# A minibinder along the strands of an Escherichia coli adhesin

## The starting interface

The starting design was a 68-residue minibinder that paired three of its strands with those of an Escherichia coli adhesin. All structures and binding outcomes here were computed, and none was measured.

Target: MKNNKAFYRSALATAIVMALSAPAFAADNAVSTTPVTLDKDKTTLDQDVVINGDKKITAVTIETSDSDKDLNVTFGGHDITAASTVNQDFVEGVKVSGNKNVVINATDSTITAQGEGTYVRTAMVIDSTGDVVVNGGNFVAKNEKGSATGISLEGAQGNNEPPRESWRLNSLRKR

Starting design: MANNPNIRKYRDEDGTTVVEVELSDGTVVELELDDDDDDDDSEFEVPVGDLTLIFRKRKGRIDITIEQ

Predicted structure:
Amino acid sequence: MKNNKAFYRSALATAIVMALSAPAFAADNAVSTTPVTLDKDKTTLDQDVVINGDKKITAVTIETSDSDKDLNVTFGGHDITAASTVNQDFVEGVKVSGNKNVVINATDSTITAQGEGTYVRTAMVIDSTGDVVVNGGNFVAKNEKGSATGISLEGAQGNNEPPRESWRLNSLRKR
Amino acid sequence: MANNPNIRKYRDEDGTTVVEVELSDGTVVELELDDDDDDDDSEFEVPVGDLTLIFRKRKGRIDITIEQ
Repeated sequence: MKNNKAFYRSALATAIVMALSAPAFAADNAVSTTPVTLDKDKTTLDQDVVINGDKKITAVTIETSDSDKDLNVTFGGHDITAASTVNQDFVEGVKVSGNKNVVINATDSTITAQGEGTYVRTAMVIDSTGDVVVNGGNFVAKNEKGSATGISLEGAQGNNEPPRESWRLNSLRKR
Repeated sequence: MANNPNIRKYRDEDGTTVVEVELSDGTVVELELDDDDDDDDSEFEVPVGDLTLIFRKRKGRIDITIEQ
């Protein structure tokens, strides 16, 4: 009696395994558990990214410096999660670095940086001297112990010219 | 699924960092960084349509949070 249920489930599992070799199943069920770099050689995120760890975590890096022209990258509606629950440095969903201009198409993607820690959780860190355009996206940062930030501009001091930066409202205009 | 407004970060011809937030109706909020450090650890909220843009100056960075 007990073996009849195991036998039927085993036969169905075999059929599912054959179907899982299809690209559509791979896209639906596959996530990257290692950090991904987008750059001139890979401009499209092709699966969700989920990084858990106990050190500094950056789930997706957009590296612009190796390009000979402006970049266009897309998340393709895929989600990005960087998470930690223990002592660590920063937790970053996406980090943009380098010196070339980039357009980031984040439409229909959720970027999450989460986990309890004393260091900031940031959904997107812009640490680039190039121009950056971010289209759409949902940027979520959660930290029950410390700070959480949607988007952070680190590159605002990236060119060694001296004054500390501050923000002021200059204008509100319609284009 | 909720999407943020479009965001542009660039440097103008004077080397000043500018952030623009563009709503779907074409409204643009433009903010410039200045070199005045009186705003250490400051927070600045801008209500724009159904959204609230929250800008926080931190040590060595500017943080942006967008809330509905």

Residues numbered up to 68 belong to the binder, and those above 100 to the target. Binder strand 1 ran alongside target Val132 to Val134, strand 3 followed Ser166 to Arg175, and strand 6 paired with Ile151 and Leu153. Each step mutated the parent, meaning the best design so far.

## Strand 6 and its surroundings

Step 1 combined Val29Arg, Asp39Arg and Asp63Leu, and was predicted to be damaging. The complex could not be modelled reliably. Val29 had rested against Leu172, while loop residue Asp39 had no regular partner. Asp63 had hydrogen-bonded to Thr149 and Ser152, which a leucine side chain cannot do, so lost polar bonding may have contributed.

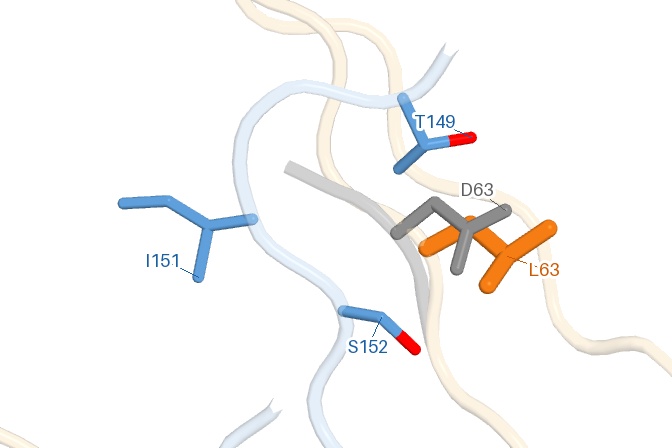
Asp63Leu near target Thr149, Ile151 and Ser152, with the old side chain gray, the new one orange and target residues blue. In every panel, a dashed line is a polar contact in that particular model; the text counts only contacts that most of the models share.

In step 2, Pro5Val, Asp35Pro and Ile62Leu were predicted to be advantageous, and this design became the parent. Unlike proline, valine has a backbone NH to offer, and Val5 formed a backbone hydrogen bond with Gly136, a plausible source of the gain. Leu62 kept isoleucine's contacts with Leu153 and Trp167. Position 35 exchanged contact with Pro163 for a glancing touch on Arg164, and the binder settled differently, losing Asp63's bond to Thr149.

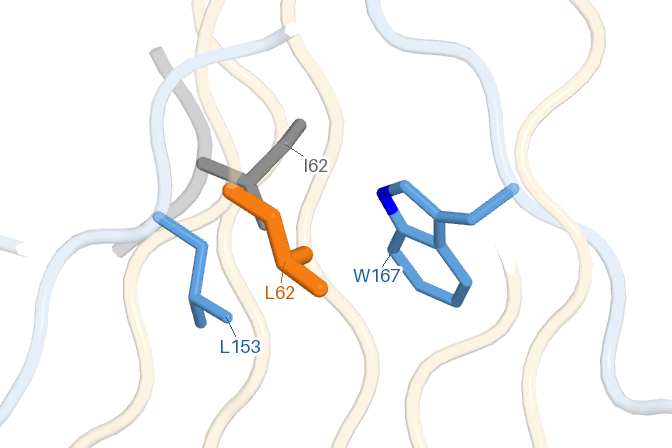
Ile62Leu beside target Leu153 and Trp167.

Step 3 tried Lys9Leu and Arg61Leu, a pair predicted to be severely damaging. No credible binding arrangement emerged. Lys9, in strand 1, had lain against Leu153 while hydrogen-bonding to the backbone of Ser128 and Gly130, and Arg61 had leaned on Glu154. Leucine offers neither a polar tip nor a positive charge, so either replacement could have mattered.

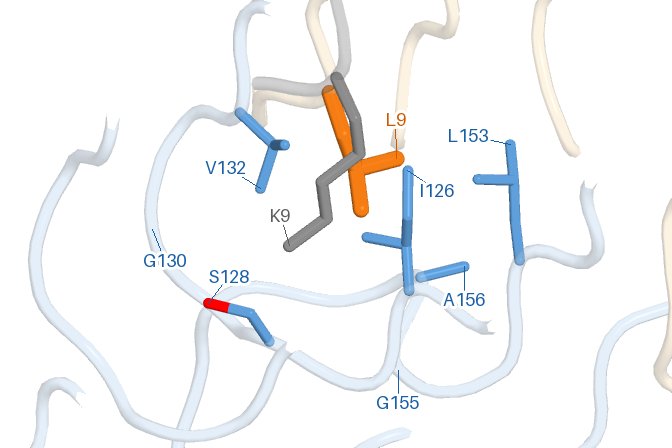
Lys9Leu among target Ser128, Gly130, Val132 and Leu153.

For step 4, Asn6Arg, Phe44Tyr and Ile64Val, the prediction was damaging. Arg6 traded a bond to Gly136 for contacts with Val133 and Asn135. Tyr44 kept Trp167 but lost Leu169, and the shorter Val64 lost Leu153 and a backbone bond to Gly150. The binder moved and strand 3 shed contacts too, suggesting a looser hydrophobic fit.

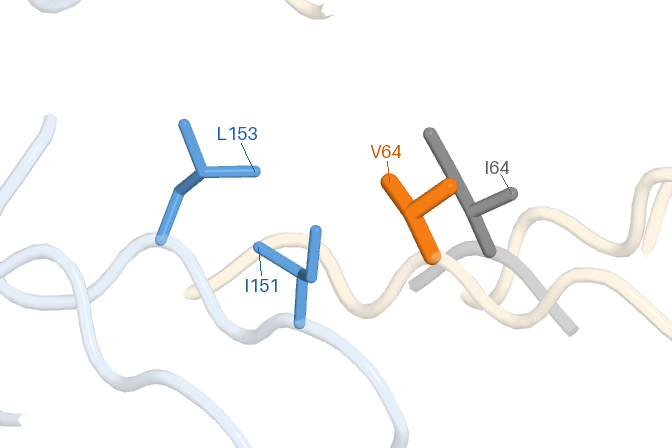
Ile64Val beside target Ile151 and Leu153.

Step 5 brought Ile7Pro, Asp34Asn and Leu62Phe, predicted to be heavily damaging. The model found no dependable complex. Ile7 had paired with the Val134 backbone and touched Ile151, and proline suits such strand pairing poorly. Asparagine could not reproduce Asp34's salt bridge with Arg168, and phenylalanine may have crowded the space by Leu153 and Trp167.

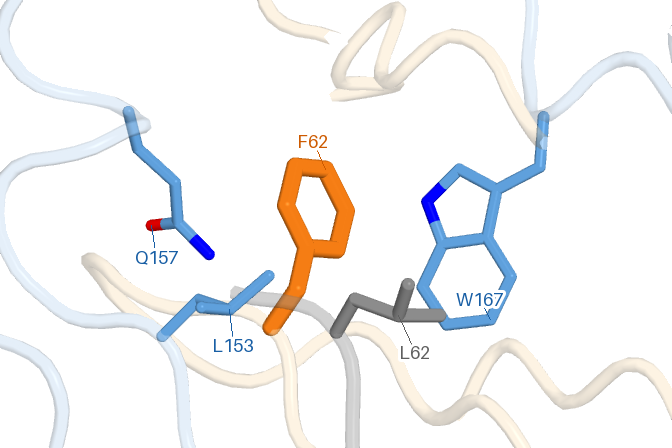
Leu62Phe near target Leu153, Gln157 and Trp167.

Lys59Pro and Leu62Lys, in step 6, were predicted to be very damaging. Again the binder's placement was uncertain. Lys59 had made no consistent target contact, though proline could have constrained its loop. Lysine at 62 would bring charge to the hydrophobic side chains of Leu153 and Trp167, probably a poor match.

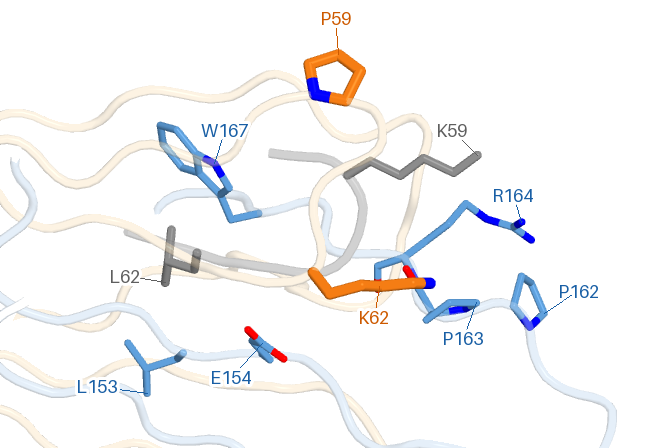
Leu62Lys and Lys59Pro laid onto the parent's pose, near target Leu153, Pro163 and Trp167.

## Strand 3 and its neighbours

Step 7 introduced Thr27Glu, Asp34Leu and Asp40Ser, which were predicted to be advantageous and were carried forward. Strand 3 slid two residues along the target. Asp34 had paired with the Ser166 backbone and formed a salt bridge with Arg168, whereas Leu34 paired with the Arg168 backbone and touched Asn170. Val28 now paired with Arg175, and Glu30 with Arg173. Glu27 only grazed the target and Ser40 stayed clear, so the benefit may have come from the new alignment.

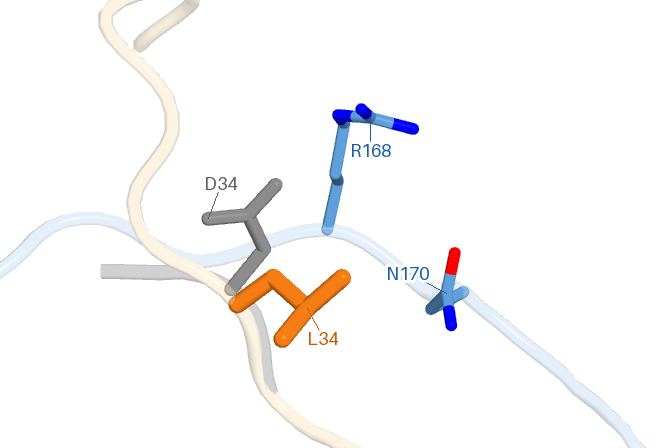
Asp34Leu beside target Arg168 and Asn170, with the old binder laid onto the new pose.

In step 8, Lys9Tyr, Glu27Asn and Leu62Ala were predicted to be severely damaging. No trustworthy complex resulted. Glu27 had only skimmed Arg175, but Lys9 and Leu62 had both contacted Leu153. Alanine would cover less of it, and a rigid tyrosine might not reproduce lysine's bonds to Ser128 and Gly130.

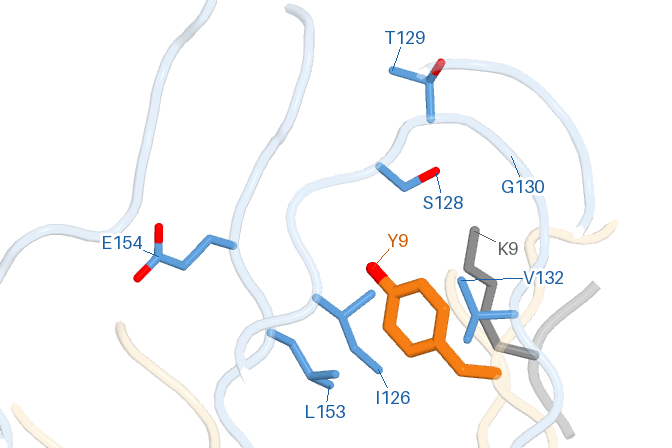
Lys9Tyr near target Ser128, Gly130, Val132 and Leu153.

Step 9, with Arg8Gln, Glu20Lys and Lys59Arg, was predicted to be strongly damaging. Gln8 preserved the contact with Val133, and Arg59 gained one with Pro163. Reversing the charge at 20, in strand 2, removed a salt bridge with Arg175. The backbone bonds from Val28 to Arg175 and Glu30 to Arg173 also disappeared, suggesting that Glu20 had helped secure this end of the target.

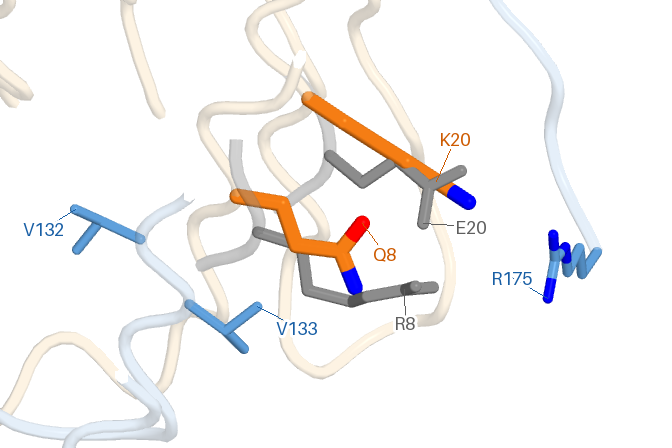
Arg8Gln and Glu20Lys with target Val132, Val133 and Arg175.

## Strands 1 and 2 beside the target's loops

Arg11Tyr and Val19Phe made up step 10, predicted to be highly advantageous, and gave the next parent. Arg11 had merely brushed Asp131. Tyr11 hydrogen-bonded to the Thr129 backbone and lay against Thr129, Gly158 and Asn159, as suits a broad ring with a polar tip. Nearby, Gly15 gained a backbone bond with Asn159, and Thr17 a bond to the Gln157 backbone. Phe19, like valine before it, touched the target only lightly, so tyrosine seemed the likelier contributor, although it was never tested alone.

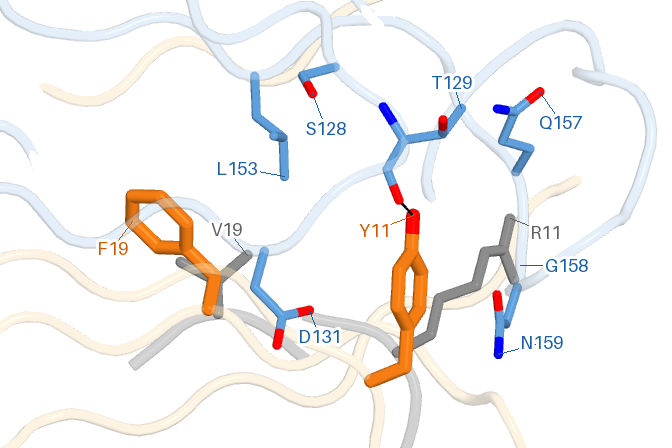
Arg11Tyr and Val19Phe with target Thr129, Asp131, Leu153, Gly158 and Asn159.

Step 11 paired the reversal Tyr11Arg with Arg61Lys, and was predicted to be heavily damaging. Arg11 made only a backbone bond to Asp131, the binder shifted, and the loop bonds of Gly15 and Thr17 vanished. Lys61 added a salt bridge to the existing Glu154 contact. The result fitted a role for tyrosine in holding the loops, without excluding a cost from Lys61.

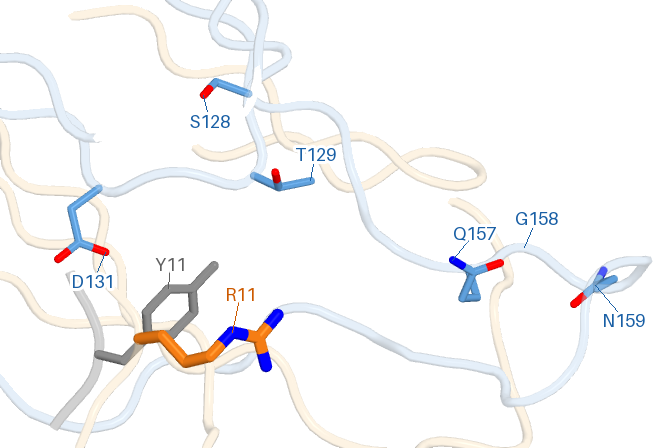
Tyr11Arg near target Thr129, Asp131, Gly158 and Asn159.

The prediction for step 12, Lys9Phe with Glu32Leu, was strongly damaging. Phe9 kept the backbone pairing with Val132 and nestled against Ile126, Val132 and Leu153, but lost the bonds to Ser128 and Gly130. Leu32 likewise kept its backbone pairing while losing glutamate's side-chain bonds to Asn170 and Ser171. Added hydrophobic contact apparently could not replace these polar interactions.

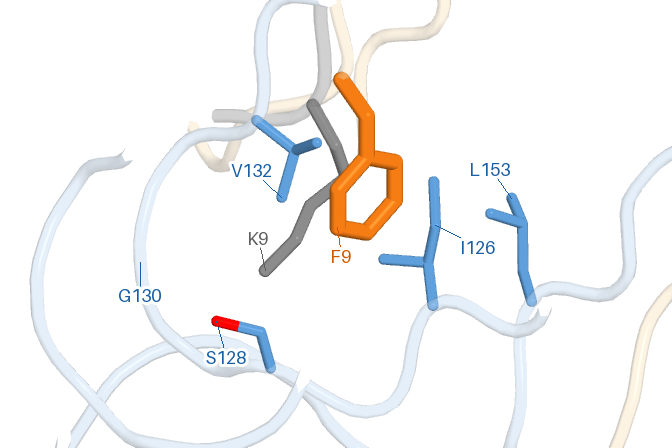
Lys9Phe among target Ile126, Ser128, Gly130, Val132 and Leu153, with the old binder laid onto the new pose.

## Around Glu154 and the hydrophobic face

Step 13 combined Tyr10Phe, Val48Ala and Arg61Lys, predicted to be very damaging. Phe10 still touched Asp131, Ala48 still grazed Lys174, and Lys61 gained a salt bridge with Glu154. These local contacts did not explain the loss. Farther away, Tyr11, Gly15 and Thr17 gave up contacts with the loop carrying Gln157 and Asn159.

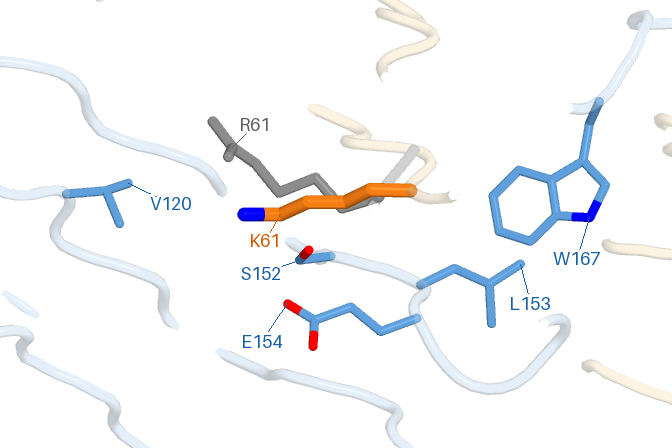
Arg61Lys near target Ser152, Leu153 and Glu154.

In step 14, Arg61Lys and Asp63Ala were predicted to be severely damaging. The complex was too uncertain to interpret. In the parent, Arg61 had met Glu154, and Asp63 had touched Thr149 and hydrogen-bonded to Ser152. Alanine, like leucine earlier, could not supply that bond, although the lysine may have shared responsibility.

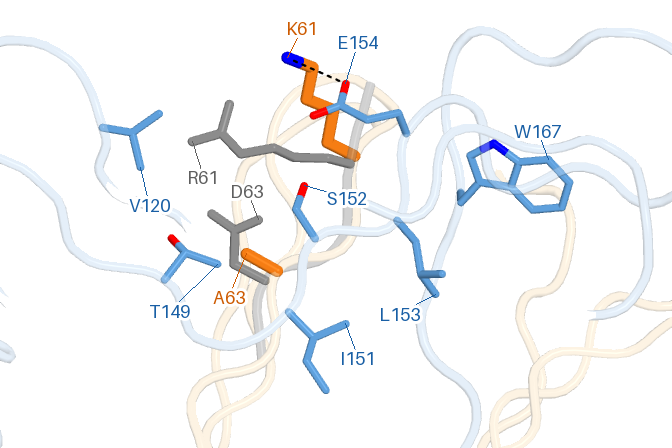
Arg61Lys and Asp63Ala beside target Thr149, Ser152 and Glu154.

Leu33Phe, Asp37Met and Leu62Ile, in step 15, were predicted to be damaging. Phe33 retained Trp167 and Leu169, and Ile62 retained Trp167 and its backbone bond with Leu153. The clearest local change was the loss of loop residue Asp37's salt bridge with Arg164. Tyr11 and Gly15 also let go of Asn159, perhaps because that target loop had lost support.

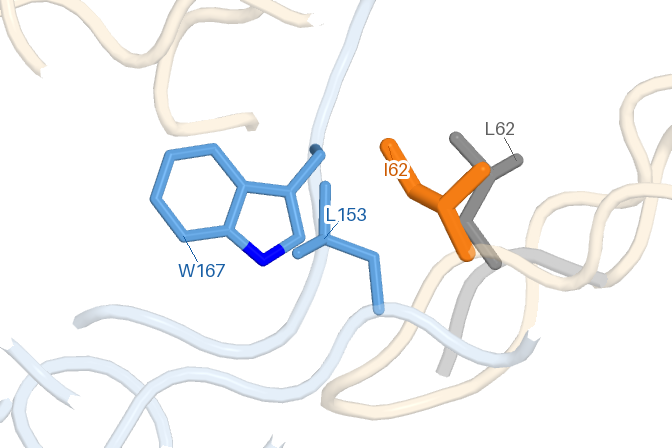
Leu62Ile beside target Leu153 and Trp167.

Step 16 tested Glu30Ile, Glu32Lys and Arg61Glu, predicted to be heavily damaging. No convincing complex formed. Glu30 had made salt bridges with Arg173 and Arg175, and Glu32 had bonded to Asn170 and Ser171. The mutations stripped negative charge from beside an arginine-rich strand and placed an acid near Glu154, so charge mismatch was a reasonable explanation.

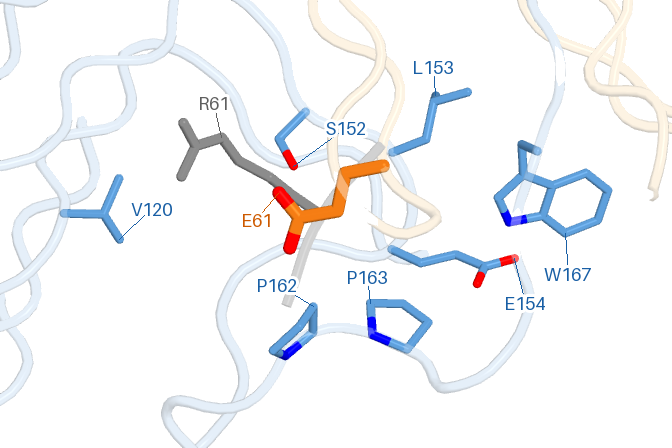
Arg61Glu near target Ser152, Leu153 and Glu154.

Step 17 made Ile7Met, Leu31Ala and Asp39Glu, and was predicted to be damaging. Met7 kept isoleucine's contacts and also reached Phe139, while Glu39 remained near the like-charged Glu165. Ala31 scarcely reached Leu169 and Leu172, which leucine had covered. That thinner packing may have been costly, and the loop bonds of Gly15 and Thr17 were lost as well.

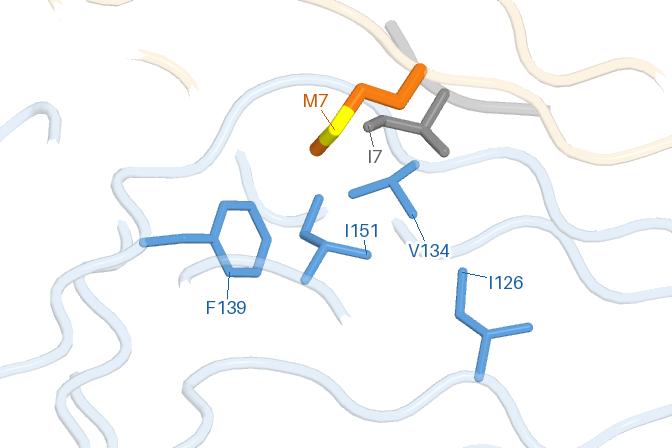
Ile7Met among target Ile126, Val134, Phe139 and Ile151.

## The whole interface

The best design came from step 10, with a confidently modelled interface and predicted binding far better than at the start. It carried Pro5Val, Arg11Tyr, Val19Phe, Thr27Glu, Asp34Leu, Asp35Pro, Asp40Ser and Ile62Leu.

Final design: MANNVNIRKYYDEDGTTVFEVELSDGEVVELELLPDDDDSDSEFEVPVGDLTLIFRKRKGRLDITIEQ

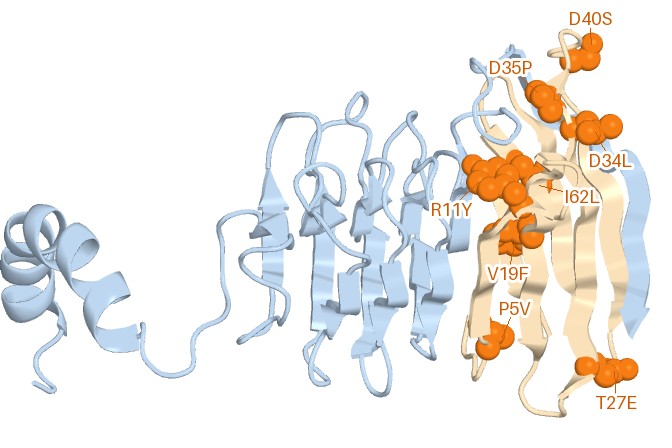
The final complex, with the target pale blue, the binder pale orange and side chains that differ from the start shown as orange spheres.

Because mutations always came in groups, preferences at single positions remained inferences. The predictions favored backbone pairing along binder strands 1, 3 and 6, supported by aliphatic side chains: Ile7 and Ile64 against target Ile151, Leu31 against Leu169 and Leu172, and Leu33 and Leu62 against Trp167. At the target's loops, they favored Lys9 bonding to Ser128 and Gly130, and Tyr11 spanning Thr129 and Asn159.

The favored polar pattern put acids at binder positions 20, 30 and 37 opposite target arginines, Glu32 by Asn170 and Ser171, Asp63 by Ser152, and Arg61 by Glu154. The predictions argued against proline at 7, shrinking the side chains at 31 or 64, straying from leucine at 62, and neutralizing or reversing these charges. They also discouraged trades that added a local contact while releasing the target's Gln157 to Asn159 loop.